# Side-chain replacements in a minibinder against a DUF951 protein

The target was a small DUF951 domain-containing protein from Eubacteriales. Its binding site combined a loop, neighbouring strands and one face of a helix.

Target sequence: MNASFFLYPFEAGDMVTLRKQHPCGGTKWTLIRVAGDVTMRCQTCGRRMVLKRSALEKSCKAVDKKEDTEQIKD

Starting 89-residue minibinder: LMMLIRRILILLRRATRALLNEDNRRYYRIAMEIHRLIGELERLSGGSLARTVARLWEMTDRLWTEWWSRIVEQEDRERRAGRRGGANQ

Folding the sequences together gives this model.
């Protein structure tokens, strides 16, 4: 049941686990920029991929939101 | 290092052909090898071939993104085609 990612509010800083492996073997990606297209960086090798938001929604297995607590500036 | 570059370029042509033939498993296997070899080129060159390495990464990343988009769309179409025949429609 994957309907939970339809129109999911992806944000920069989120970590996503995708259903398919990158050639380096990694499945976890950090979202760098979220607009009509989503730029993400593989946590294993650091390479970037750009997917349309709809492709990300269909590929996504899990999302780890960045911490709700914002880093407090001194 | 020229021999490694030549091998990567050959594999890029084969990966492109695999995409055109919709041979998804073959593409994936070639992509894994390309990724490994570009990483090795980057390591062995020590930065002296930075433009070449960047170009090879760009070519590989473009193919991977194209493959990913096709696979996602193909899988989505297959789900919507109703592979669950006979069940409560």
């Amino acid at each position: 049941m994957n309907a939970s990612f339809f129109l999911y509010p992806f944000e920069a800083g989120d970590m996503v686990t995708l259903r398919k492996q990158h050639p380096c073997g990694g499945t976890k990606w950090t979202l760098i920029r979220v607009a009509g297209d989503v730029t993400m960086r593989c946590q294993t090798c650091g390479r970037r991929m750009v997917l349309k938001r709809s492709a990300l929604e269909k590929s996504c297995k899990a999302v780890d939101k960045k911490e709700d607590t914002e880093q407090i500036k001194d | 290092l020229m021999m490694l570059i030549r091998r990567i370029l050959i594999l890029l042509r084969r990966a492109t052909r695999a995409l055109l033939n919709e041979d998804n498993r073959r593409y994936y296997r070639i992509a894994m090898e390309i990724h490994r070899l570009i990483g090795e080129l980057e390591r062995l060159s020590g930065g002296s071939l930075a433009r070449t390495v960047a170009r090879l990464w760009e070519m590989t990343d473009r193919l991977w993104t194209e493959w990913w988009s096709r696979i996602v769309e193909q899988e989505d179409r297959e789900r919507r085609a109703g592979r669950r025949g006979g069940a409560n429609q």

On the target, the loop from K20 to G25 presented H22 and P23, the strand from R47 to K52 placed hydrophobic M49 and L51 between basic residues, and the helix contributed A55, K58 and S59. The binder approached mainly through helix 3, with helix 2 beside the loop. All structures and binding effects described here were computed, so they are plausible estimates rather than measurements.

## Y28L and D61I

The first candidate, carrying Y28L in helix 2 and D61I in helix 3, came out behind the starting design in the prediction. Binder Y28 had hydrogen-bonded to target Q21, and D61 had formed a salt bridge with target R47. Aliphatic side chains can supply neither interaction, but the candidate could not be placed reliably, and the two effects were not separable.

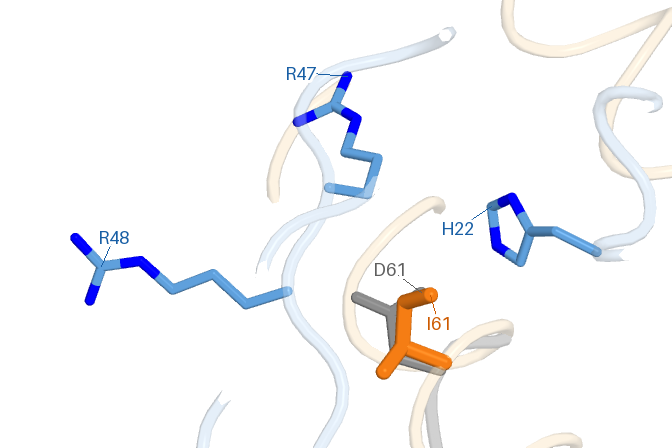
The D61I replacement near target H22, R47 and R48, with the old side chain in gray, the new one in orange and target residues in blue. Only one of the repeated predictions is pictured each time, with dashes for its possible hydrogen bonds; only those that persist from model to model count as bonds in the text.

## W57Y and W64F

Combining W57Y and W64F in helix 3 left computed binding about the same. Y57 lay against target R47, as the tryptophan had. F64 kept target H22 and P23 and exchanged Q21 for W29 and M49, while binder Y28 and A31 gained contacts with the loop. The smaller rings appeared tolerable together, but the starting design was retained.

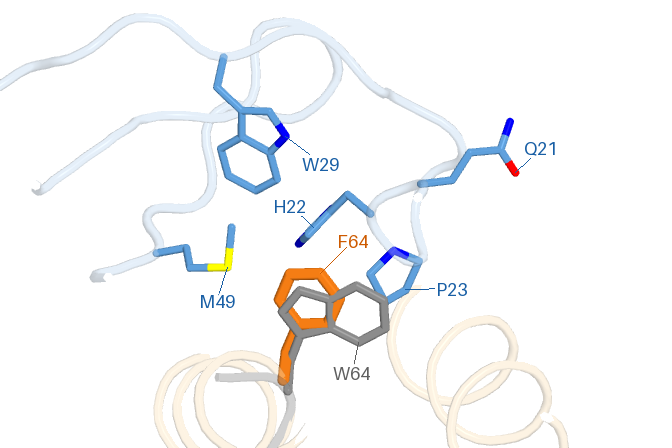
The W64F replacement with target Q21, H22, P23, W29 and M49.

## H35F

With H35F in helix 2, the prediction was essentially level with the starting design. Histidine had touched target H22, P23 and C45, whereas phenylalanine reached only H22 and P23. Either ring seemed adequate to cover the loop, and H35 stayed.

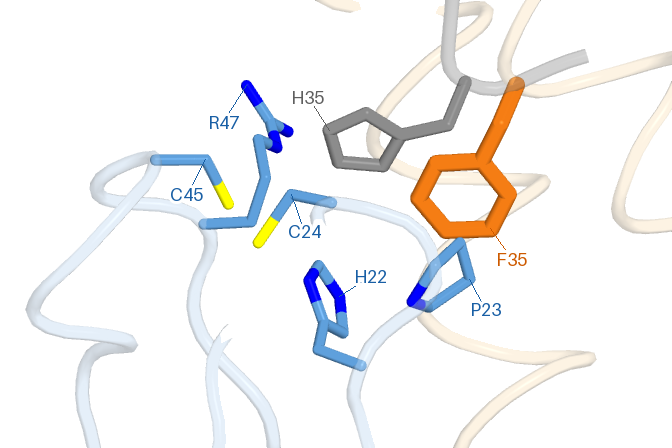
The H35F replacement beside target H22, P23, C24, C45 and R47.

## E73P

E73P was predicted to destabilize the complex. The glutamate had paired with target K58, and no dependable binding geometry emerged for the proline variant. Proline removes the charge and lacks the backbone hydrogen-bond donor that a helix uses, so distortion of helix 3 may have added to the loss.

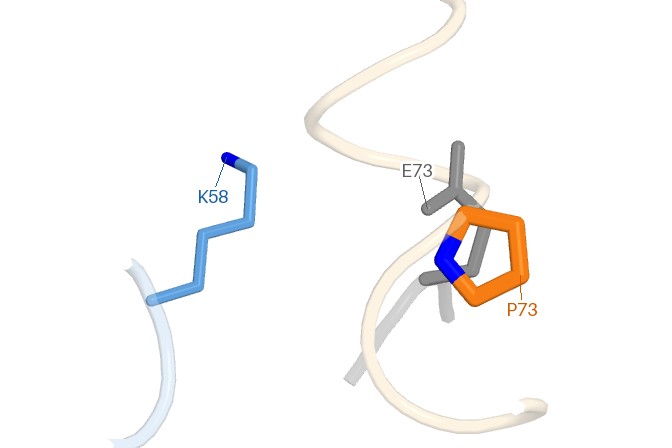
The E73P replacement and target K58.

## S69H

The S69H candidate was expected to be a much stronger binder and became the best design so far. Serine at this helix 3 position had made no consistent contact with the target. Histidine reached target L51 and K52 and hydrogen-bonded to the K52 backbone. Its greater length and polar ring probably allowed it to cover the strand and satisfy an exposed backbone group at once.

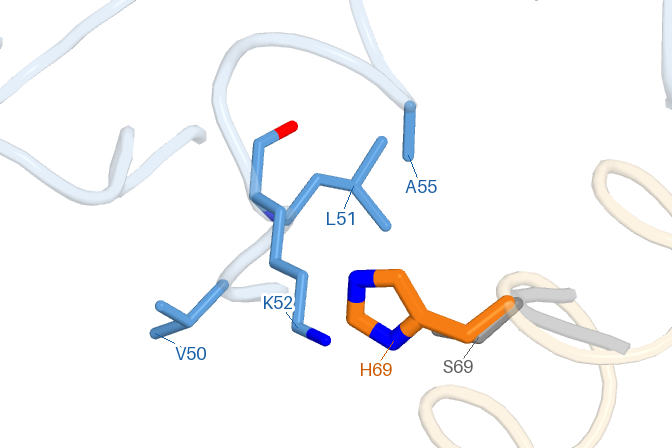
The S69H replacement alongside target V50, L51, K52 and A55.

## D61Y and W68M

Computed binding went down when D61Y and W68M were added to the S69H design. Y61 rested against target R48, giving up the salt bridge to R47. M68 kept target K20, M49 and L51 but lost the tryptophan's contacts with L18 and S59, including the hydrogen bond to S59. Either the missing charge or the less complete packing could have been responsible.

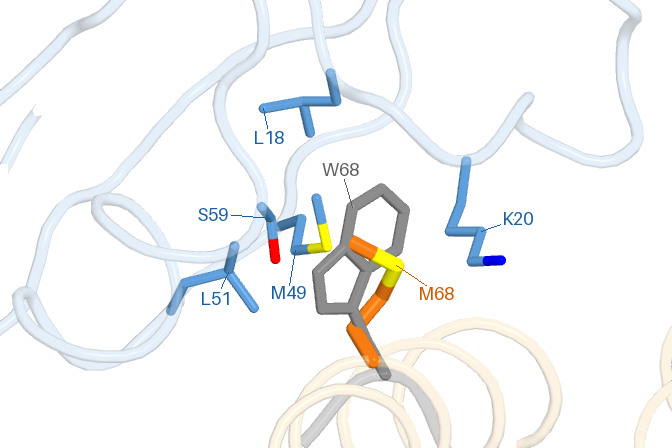
The W68M replacement among target L18, K20, M49, L51 and S59.

## W57E and H69D

The pairing of W57E with H69D came out far behind the best design so far in the prediction. W57 had lain against target R47, and H69 had engaged L51 and K52. Although both acids were introduced near basic target residues, no reliable complex was obtained. Charge complementarity apparently did not make up for the lost rings.

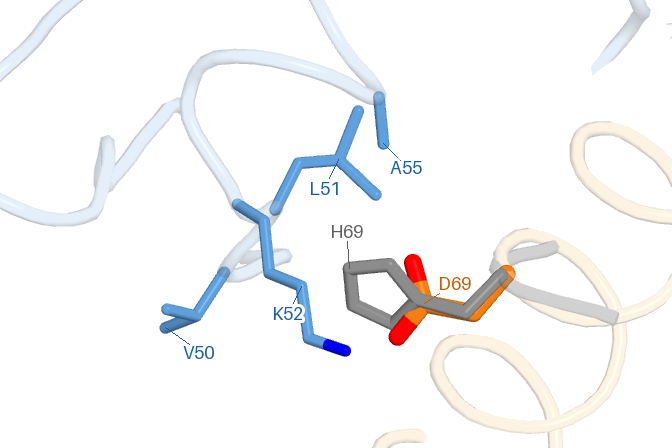
The H69D replacement near target V50, L51, K52 and A55.

## T65Y

T65Y, in helix 3, was predicted to destabilize the complex severely. Threonine had only grazed target M49 and V50, and the variant's placement was uncertain. A plausible reading is that the helix ran too close to the target strand here to admit a tyrosine.

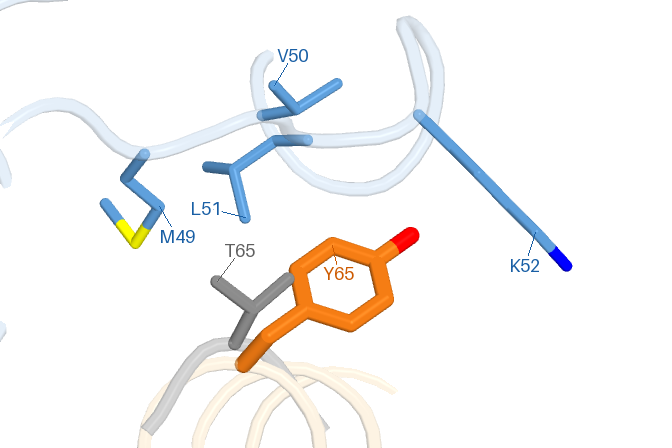
The T65Y variant laid onto the earlier design's pose, with target M49, V50, L51 and K52.

## D61R

The D61R candidate was expected to be a much weaker binder. It replaced the acidic partner of target R47 with another positive charge, and no convincing bound arrangement was found. Repulsion probably compounded the loss of the salt bridge, a loss shared by the candidates with isoleucine or tyrosine here.

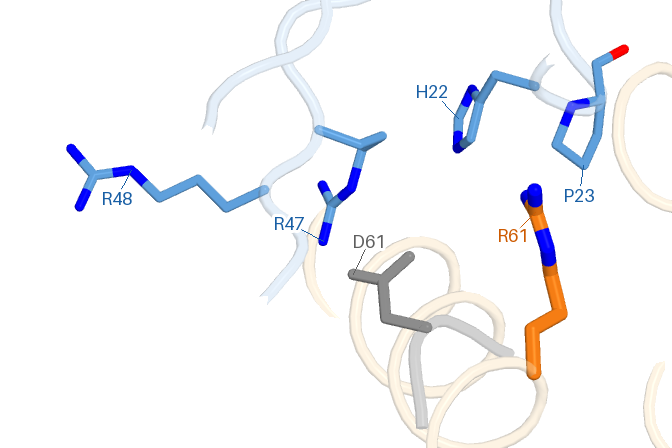
The D61R variant superimposed on the earlier design's pose, with target H22, P23, R47 and R48.

## T60H and W68F

Together, T60H and W68F raised computed binding, and both joined S69H in the best design so far. H60 reached target P23, whereas threonine had lacked a stable contact. F68 preserved the packing against target L18, K20, M49, L51 and S59 without the hydrogen bond to S59, suggesting that aromatic bulk mattered more than that bond.

Elsewhere, binder V72, E73 and R79 gained packing with target S59, K58 and R19, respectively, while binder I71 drew back from K20. Neither replacement could be credited with the whole gain from this comparison.

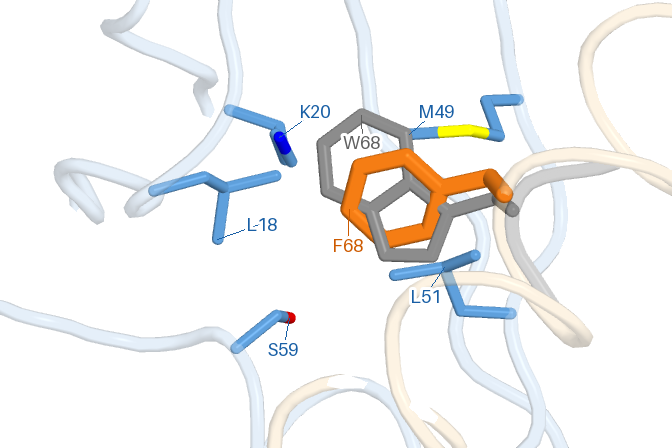
The W68F replacement among target L18, K20, M49, L51 and S59.

## H35Y and D76E

With H35Y and D76E, computed binding fell sharply. Y35 kept the histidine's contacts with target P23 and C24 and added C45, and E76 lay against target K58 as the aspartate had. Binder E73 lost its packing with K58, but these modest changes did not explain so large a drop.

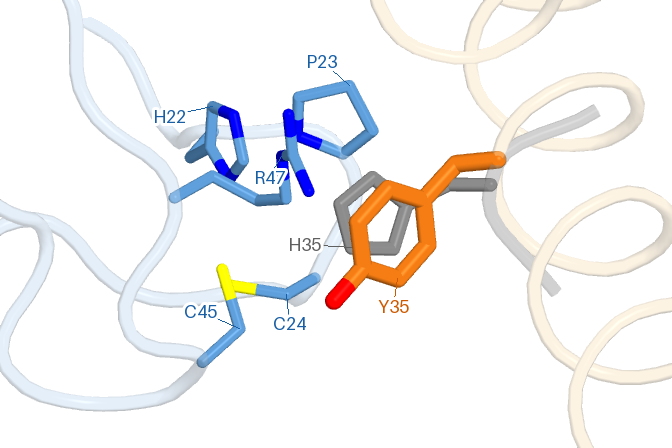
The H35Y replacement beside target H22, P23, C24, C45 and R47.

## W57E and H69Q

A candidate bearing W57E and H69Q finished far behind in the prediction. Q69 preserved the hydrogen bond to the target K52 backbone and the L51 contact, and packed with A55 in place of K52. E57, however, hardly reached target R47.

Binder H35 gained a hydrogen bond to R47 and I71 regained K20, while binder Y28 lost its bond to the Q21 backbone and R79 left R19. The loss of the tryptophan was a likely contributor, although a cost from Q69 could not be excluded.

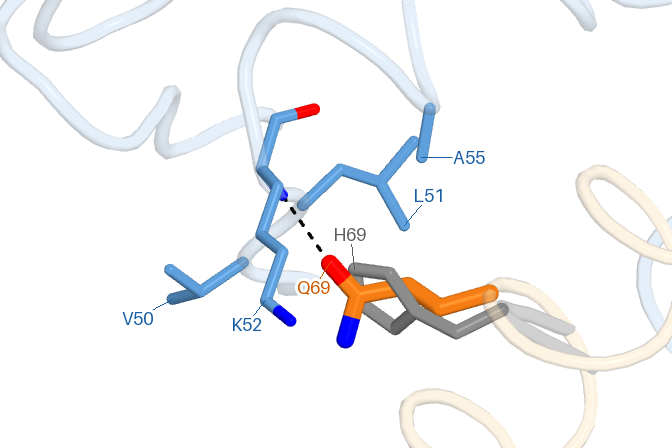
The H69Q replacement with target V50, L51, K52 and A55.

## W64R

W64R was predicted to destabilize the complex greatly. The tryptophan had covered target Q21, H22 and P23, and the arginine variant had no well-defined binding mode. A flexible cation was presumably a poor substitute for a ring against this loop, particularly with target R47 nearby.

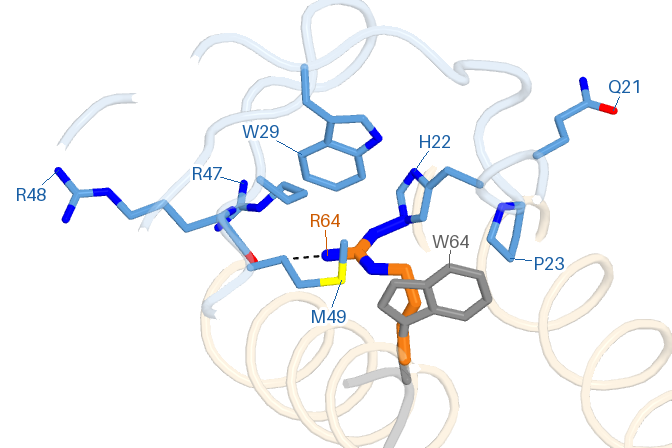
The W64R replacement with target Q21, H22, P23, W29 and R47 to M49.

## H60L

The H60L candidate was expected to bind more weakly than the best design so far. Leucine did not maintain the contact with target P23, and the packing that binder V72, E73 and R79 had gained also disappeared. Since threonine had likewise failed to hold P23, the histidine ring appeared to make a contribution of its own.

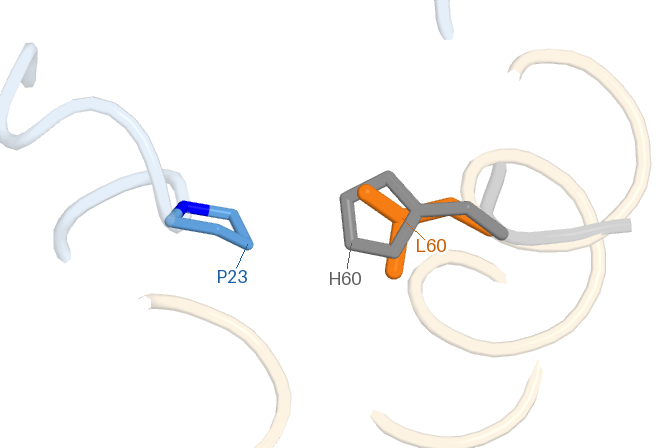
The H60L replacement and target P23.

## W57Q

Computed binding declined with W57Q. Glutamine still touched target R47, but binder Y28 lost its hydrogen bond to the Q21 backbone, and binder H60 and R79 lost contact with P23 and R19. An aromatic face may support the arginine and steady the interface better than a flexible polar chain, consistent with the tolerated tyrosine and the unfavorable glutamate candidates.

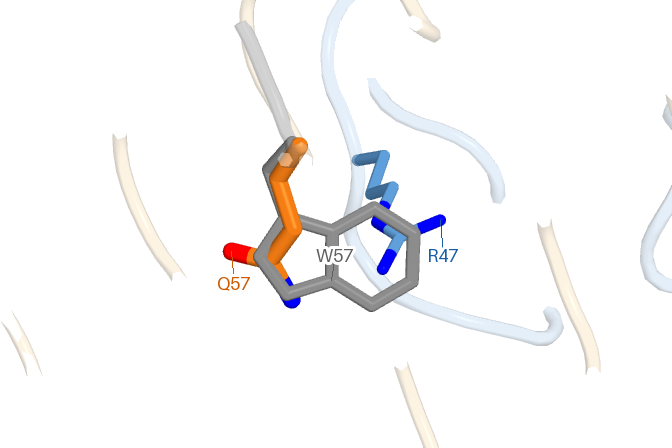
The W57Q replacement and target R47.

## W64F and I71A

W64F with I71A was predicted to stabilize the complex, and both were kept. F64 retained target H22 and P23 and traded Q21 for M49, spanning loop and strand. A71 settled against target K20, which isoleucine had only brushed. Binder Y28 gained packing with H22 and P23 but lost its bond to the Q21 backbone, and binder V72 and E73 lost packing with S59 and K58.

W64F had given no net change alongside W57Y in the starting design, so the benefit here could have come from either replacement or from their new context.

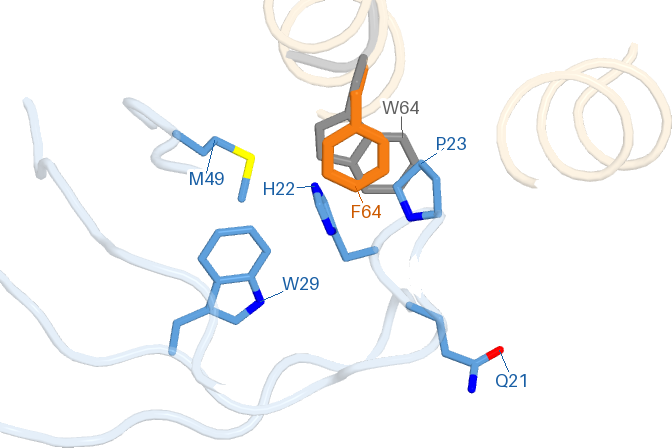
The W64F replacement, made together with I71A, near target Q21, H22, P23, W29 and M49.

## The resulting design and the target's preferences

The best design overall carried T60H, W64F, W68F, S69H and I71A. It came out far ahead of the starting design in the prediction, with a confidently modelled interface.

Final sequence: LMMLIRRILILLRRATRALLNEDNRRYYRIAMEIHRLIGELERLSGGSLARTVARLWEMHDRLFTEWFHRAVEQEDRERRAGRRGGANQ

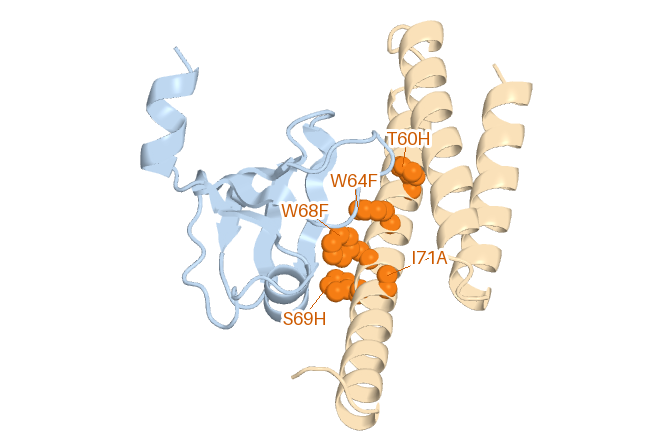
The whole final complex, with the target in pale blue, the binder in pale orange and side chains that differ from the start as orange spheres.

The predictions favored a binder that surrounded target P23 with Y28, A31, M32, H35, H60 and F64, and placed an aromatic ring at position 68 against target L18, M49 and L51. Phenylalanine sufficed at both 64 and 68. Histidine at 69, bonded to the target K52 backbone, gave the clearest gain from a single replacement.

Around the target's basic residues, the favored design paired packing with an acid: binder W57 and D61 at R47, W67, A71 and E75 at K20, and V72 and D76 at K58. The predictions argued against arginine at binder positions 61 and 64, a bulky ring at 65, leucine at 60, flexible polar side chains at 57 and proline at 73 within the binding helix. The combination of H35Y and D76E was also strongly disfavored, despite its modest chemical changes.